Designing a minibinder against a PqqD family protein

An exposed leucine on a β-strand marks the middle of this site, offering both a backbone to pair with and a greasy side chain to cover. It belongs to the target, a PqqD family protein from Erythrobacteraceae.

Target sequence: MAIPRKLTANFVATEVDDETLIVDLDGGFLFSLSGTARAVWHAIDGVSDAALIAESMAIAHDGDVRLIADDIDELLSDLERAALVELV

Starting minibinder, 66 residues: SRRFSGMRILIKLSEELLEALRNGEDPEAIIEAIDREIEKNEDPEIREGYRLFRKAVERLAESRKQ

Co-folded model of the target and the binder:
């Protein structure tokens, strides 16, 4: 199971209103994370694997853990492609 | 039904703005550069992306004063 870890040397992030804005310092793209994607971003702690994050989100949102896990896997892949996280 | 789908690319920063961030330039100078980008772009989505970035720079500047 993959453990996401933030690559903090590669970006600057700050909170604006209900969004997390992230600047990729290499590519120069500005990303916005909102809603539950923002919650997943904040749950990335370098020790929780994707399954644990999905269970935590399912409990917090009273949701279907299988659907949530699929959405989290897709989000983590997007974050990895943007070089904001690595999957260990 | 992608309820966790909330990651968006808003804009690609100009080389000037990106270098200013990398160098830790004065927030007021960065804001002036942002305002120039807003002025030359007519696309409402790009303008809104720069306005959000402007708020982010203001927030980063405020946190440095603590």
């Amino acid at each position: 199971m993959a453990i996401p870890r933030k690559l903090t040397a590669n970006f600057v992030a700050t909170e604006v209103d209900d969004e997390t804005l992230i600047v990729d310092l290499d590519g120069g793209f500005l990303f916005s994370l909102s809603g539950t994607a923002r919650a997943v971003w904040h749950a990335i702690d370098g020790v929780s694997d994707a399954a644990l994050i999905a269970e935590s989100m399912a409990i917090a949102h009273d949701g279907d853990v299988r659907l949530i896990a699929d959405d989290i896997d897709e989000l983590l892949s997007d974050l990895e492609r943007a070089a904001l996280v690595e999957l260990v | 039904s992608r309820r966790f789908s909330g990651m968006r690319i808003l804009i690609k920063l100009s080389e000037e703005l990106l270098e200013a961030l990398r160098n830790g330039e004065d927030p007021e100078a960065i804001i002036e550069a942002i305002d120039r980008e807003i002025e030359k772009n007519e696309d409402p989505e790009i303008r809104e992306g720069y306005r959000l970035f402007r708020k982010a720079v203001e927030r980063l500047a405020e946190s440095r004063k603590q």

All structures and outcomes here are computed, and none has been confirmed by experiment.

The binder lays a strand alongside target Leu30 and Ser32. At one end, binder Phe4 and Met7 reach the target's helices, while the binder's first and third helices cover a target loop and the face of the sheet. Each round changes the template, meaning the best design so far, and is compared with it.

Round 1 is L18F+A29V+R59A. Binder Leu18, in the first helix, rests on target Leu25 and Gly28; Ala29, in the second, has no steady partner; and Arg59, in the third, hydrogen-bonds to the backbone of target Glu15. The variant ranks lower. Phe18 keeps the leucine's partners, but Ala59 loses the hydrogen bond, and binder Leu21, Arg22 and Leu60 release target Val23, Asp26 and Thr14. Crowding by the ring or loss of the arginine could be responsible.

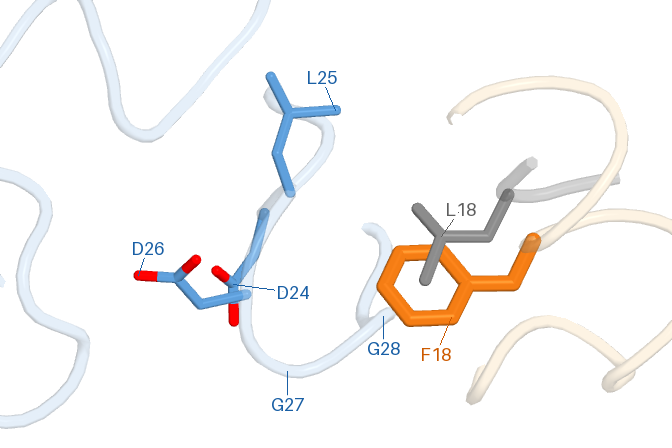
L18F beside target Leu25 and Gly28, with the old side chain gray, the new one orange and target residues blue. The close-ups each come from a single predicted structure, whose polar contacts are dashed; a bond that most other predictions lack is treated as absent in the text.

Round 2 tries R2Y+L10Y+R22T. Arg2, in the binder's opening loop, grazes target Asp71; strand residue Leu10 lies against target Leu30 and Ser32; and Arg22, in the first helix, hydrogen-bonds to the backbone of target Leu25 and Asp26. This combination underperforms in silico. Tyr2 finds no steady partner, Tyr10 keeps its backbone pairing but stops packing against Leu30, and Thr22 only brushes Leu25. These losses may outweigh contacts gained elsewhere.

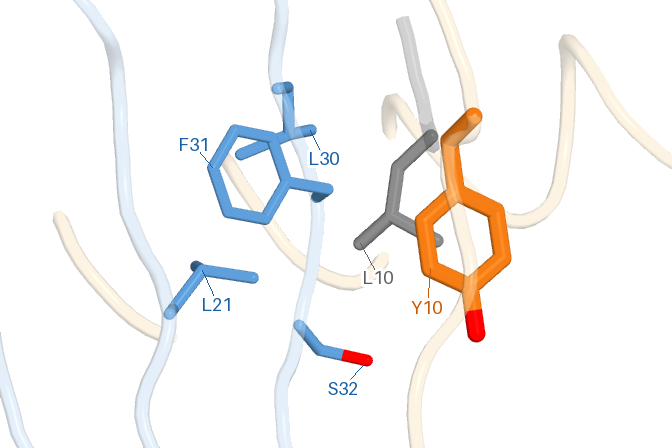
L10Y with target Leu21, Leu30 and Ser32.

Round 3, R2H, replaces the arginine that grazes target Asp71. The ranking holds level. Histidine touches the aspartate just as lightly, suggesting that little depends on this contact.

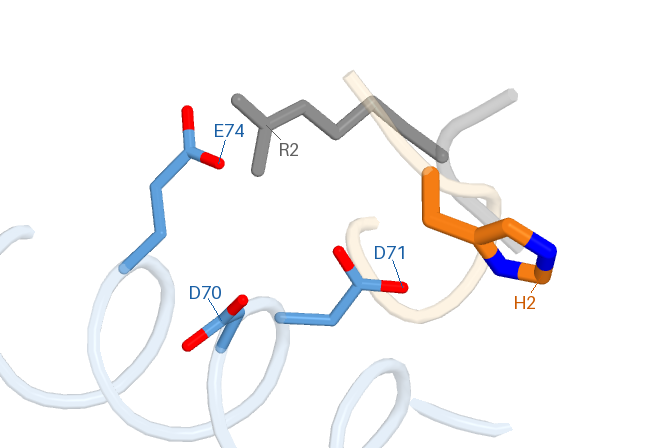
R2H near target Asp70, Asp71 and Glu74.

Round 4 is A56Y, at a third-helix alanine that sits against target Leu21. The change is expected to reduce affinity. Tyrosine meets target Val12 and Thr14 instead, and binder Leu60 loses Thr14. The ring probably cannot fit where the methyl group does and intrudes on its neighbor.

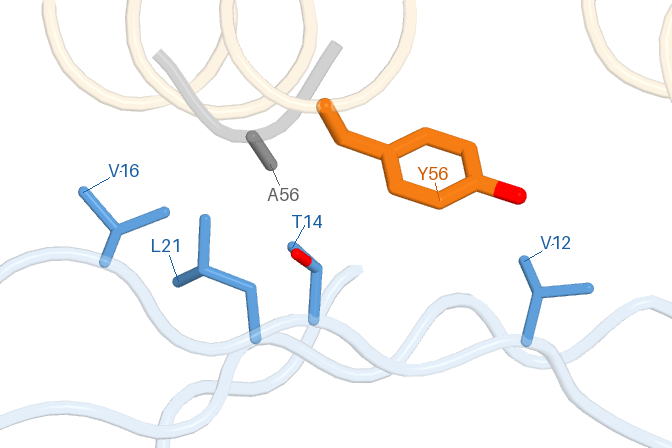
A56Y among target Val12, Thr14, Val16 and Leu21.

Round 5 makes R2N, again at the fringe of target Asp71. The prediction is essentially unchanged. Asparagine has no lasting contact, so the positive charge appears dispensable.

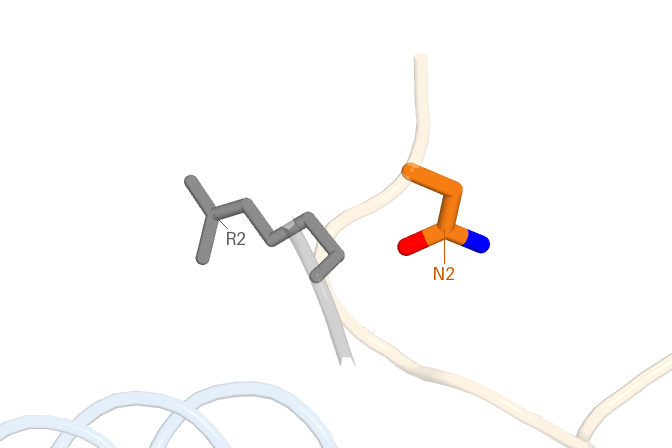
R2N, with the old binder laid onto the new pose and no target residue close enough to draw.

Round 6, G6Y, alters a loop glycine whose backbone hydrogen-bonds to that of target Ser34. The two designs rank about equally. Tyrosine preserves the bond and leans on Ser34, while binder Phe4 loses target Val40. There seems to be room for a side chain, but little reward.

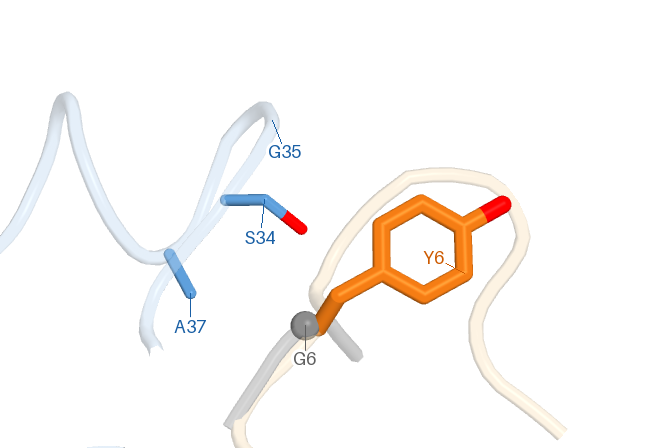
G6Y beside target Ser34, Gly35 and Ala37.

Round 7 takes L10Y alone, replacing the leucine that covers target Leu30 and Ser32. The result is a far poorer predicted binder. Tyrosine retains both partners and the backbone pairing, and small contacts appear elsewhere, so the contacts do not explain the drop. A large aromatic ring may simply fit this spot badly.

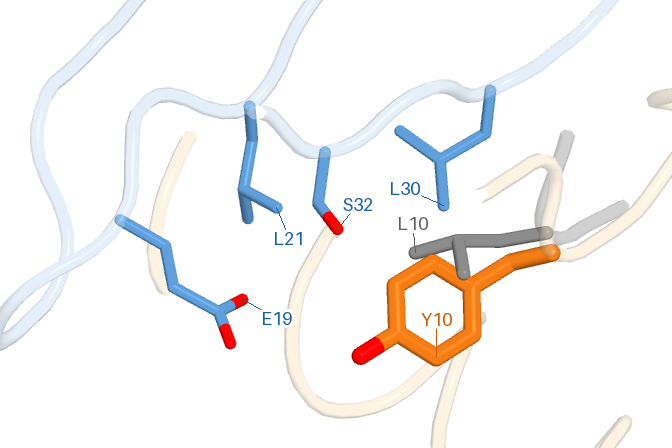
L10Y with target Glu19, Leu21, Leu30 and Ser32.

Round 8 combines L10S+L18E+F53Y. Binder Leu10 covers target Leu30 and Ser32, Leu18 meets target Leu25 and Gly28, and third-helix Phe53 lies on target Val23 and Leu30. The variant comes out far behind in the prediction and cannot be placed reliably on the target. Every change adds polarity at a nonpolar contact, which plausibly undermines the interface, though their shares cannot be separated.

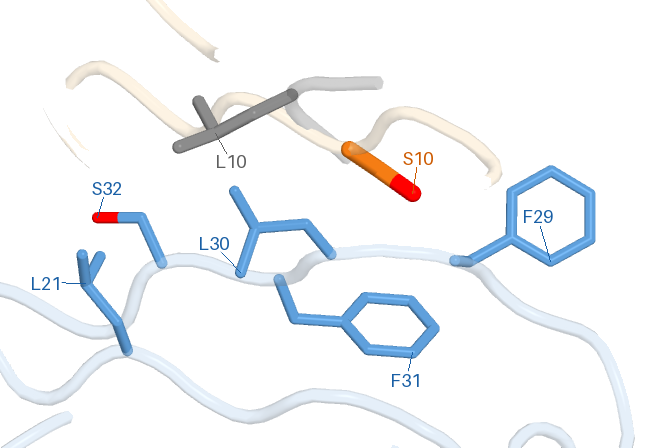
L10S near target Leu21, Leu30 and Ser32, with the variant laid onto the earlier design's pose.

Round 9 is F4L. The loop phenylalanine nestles among target Thr36, Val40, Met57, Ile68, Asp71 and Ile72. Predicted affinity stays about the same. Leucine reaches only Thr36 and Asp71, so the ring's wider contacts apparently add less than their extent suggests.

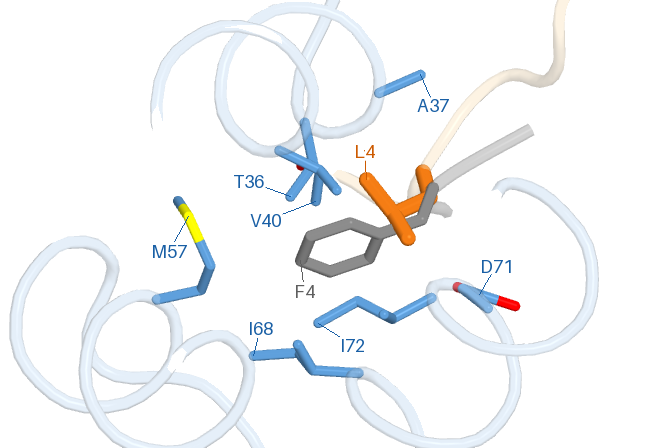
F4L facing target Thr36, Val40, Met57, Ile68, Asp71 and Ile72.

Round 10 introduces L18Y where leucine rests on target Leu25 and Gly28. It ranks lower. Tyrosine keeps that packing and hydrogen-bonds to the backbone of target Leu25 and Asp26, but binder Arg22 loses Asp26 and binder Leu21 loses target Val23. The same losses accompany Phe18 in round 1, suggesting that a ring here disturbs its neighbors.

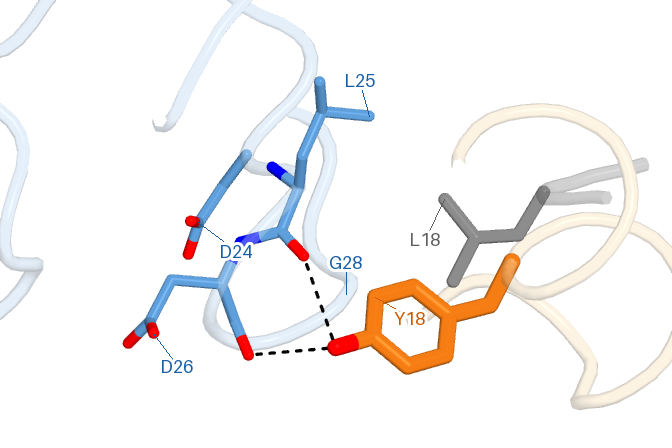
L18Y against target Leu25, Asp26 and Gly28.

Round 11, L10I, returns to the leucine over target Leu30 and Ser32. It performs on a par with the template in silico. Isoleucine keeps both the packing and the backbone pairing, consistent with a preference for medium-sized aliphatic side chains. The starting design remains the template.

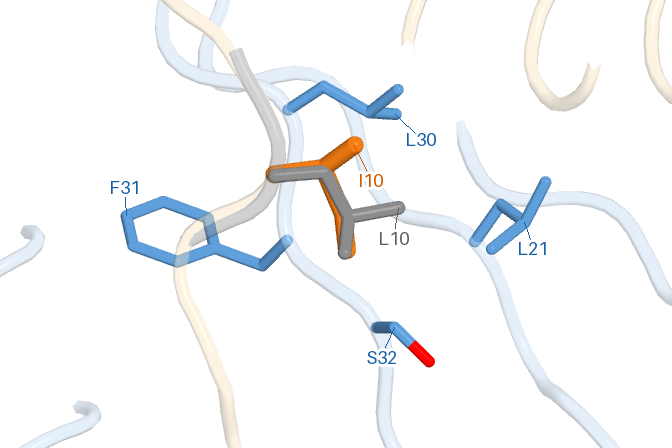
L10I with target Leu21, Leu30 and Ser32.

Round 12 is R3D+K12H+S63E. Binder loop residue Arg3 skims target Thr36 and Asp71; Lys12, ending the strand, lies on target Phe29 and hydrogen-bonds to the Gly27 backbone; and third-helix Ser63 has no steady partner. The set comes out ahead in the prediction and becomes the template. Asp3 makes no lasting contact, His12 keeps the lysine's interactions and adds target Gly28, and Glu63 hydrogen-bonds to target Thr14, which binder Arg59 now touches too. Binder Leu21 loses target Val23. A snugger histidine or the longer reach of glutamate could explain the gain, but no change is tested alone.

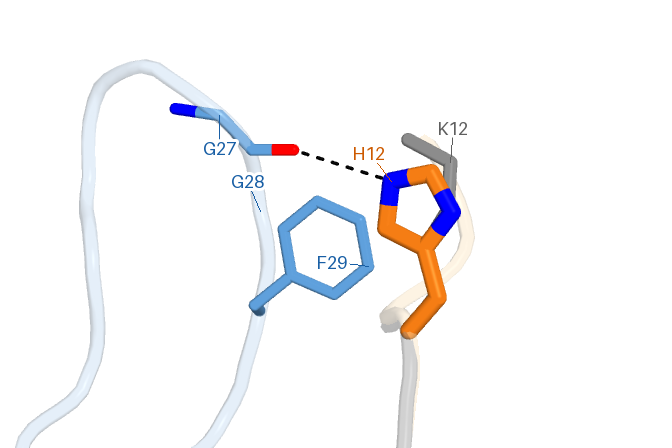
K12H beside target Gly27, Gly28 and Phe29.

Round 13 makes I9L at a strand isoleucine lying against target Phe29 and Phe31. The change is expected to enhance affinity and is carried forward. Leucine has the same partners, so the contacts give no explanation; branching farther from the backbone may fit the rings better.

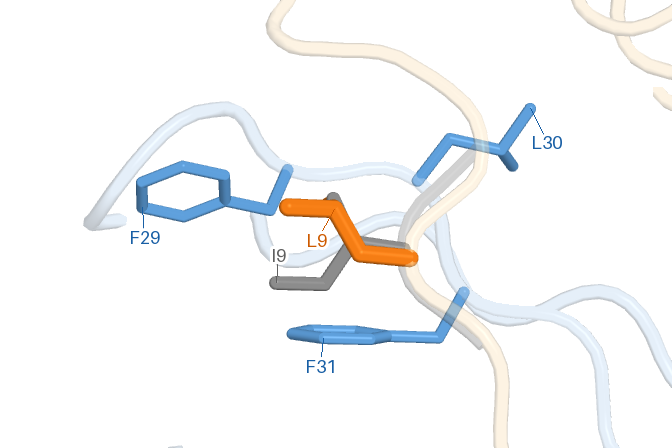
I9L against target Phe29, Leu30 and Phe31.

Round 14 tries I11V. This strand isoleucine both pairs with the backbone of target Leu30 and packs against that residue. The variant underperforms in silico. Valine keeps both interactions but is one carbon smaller, and probably covers the leucine less fully.

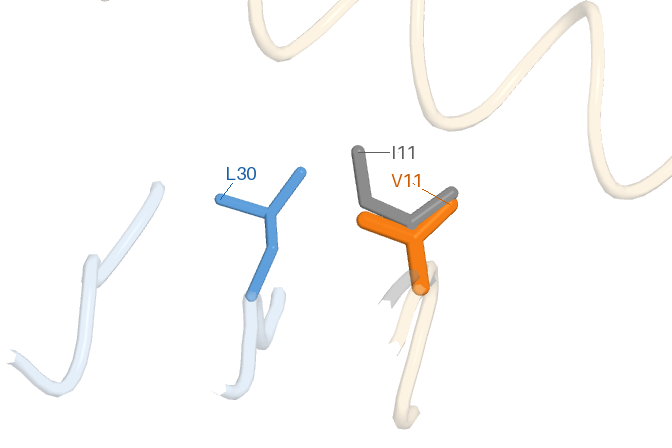
I11V next to target Leu30.

Round 15 combines L10H+L52R+A56N. Binder Leu10 covers target Leu30 and Ser32, third-helix Leu52 brushes target Val16, Glu19 and Leu21, and Ala56 sits on that same Leu21. The design ranks far lower. His10 hydrogen-bonds to target Ser32, Arg52 forms a salt bridge with target Glu19, and Asn56 hydrogen-bonds to target Thr14 and the Leu21 backbone. Meanwhile binder Phe53 loses Leu30 and Glu63 loses Thr14. The new bonds probably fail to repay the cost of stripping water from polar groups over a greasy surface, though no single change can be blamed.

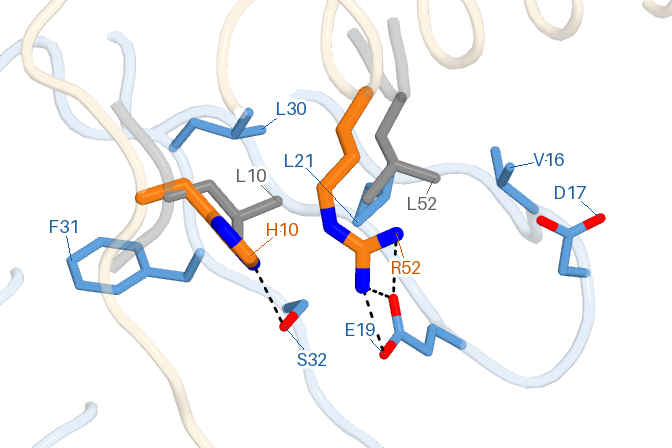
L10H+L52R with target Val16, Glu19, Leu21, Leu30 and Ser32.

Round 16 applies R2N to the current template, where Arg2 forms a salt bridge with target Asp71. Neither design pulls ahead in the prediction. Asparagine merely grazes the aspartate, suggesting that the bridge is worth little, as is common near solvent.

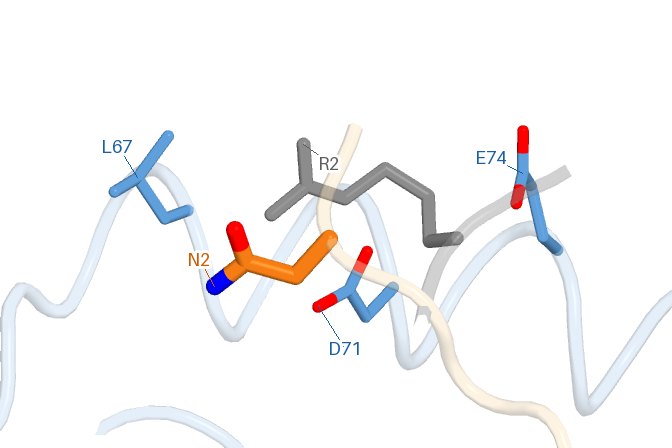
R2N near target Leu67, Asp71 and Glu74.

The best design is the template from round 13. It carries R3D+I9L+K12H+S63E, ranks far higher than the start and has a confidently predicted interface.

Final sequence: SRDFSGMRLLIHLSEELLEALRNGEDPEAIIEAIDREIEKNEDPEIREGYRLFRKAVERLAEERKQ

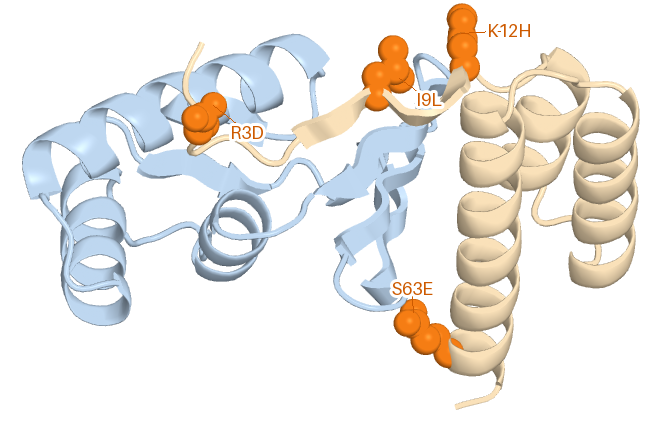
The whole final complex, with the target pale blue, the binder pale orange and side chains that differ from the start as orange spheres.

The predictions favor a binder whose backbone pairs along the target from Gly28 to Ser34, with well-fitted aliphatic side chains on its strand: leucine at 9 against target Phe29 and Phe31, leucine or isoleucine at 10, and isoleucine rather than valine at 11, the latter two positions covering target Leu30. Binder Met7 and Phe53 add nonpolar packing, though neither is tested alone. In the helices, the predictions prefer leucine at 18 and a small alanine at 56, while His12 and Glu63 at the rim are favored as a set with Asp3. Binder positions 2, 4 and 6 tolerate the changes tried. The things to avoid are aromatic rings at 10, 18 and 56, and polar replacements over the target's nonpolar face, even when they bring new hydrogen bonds.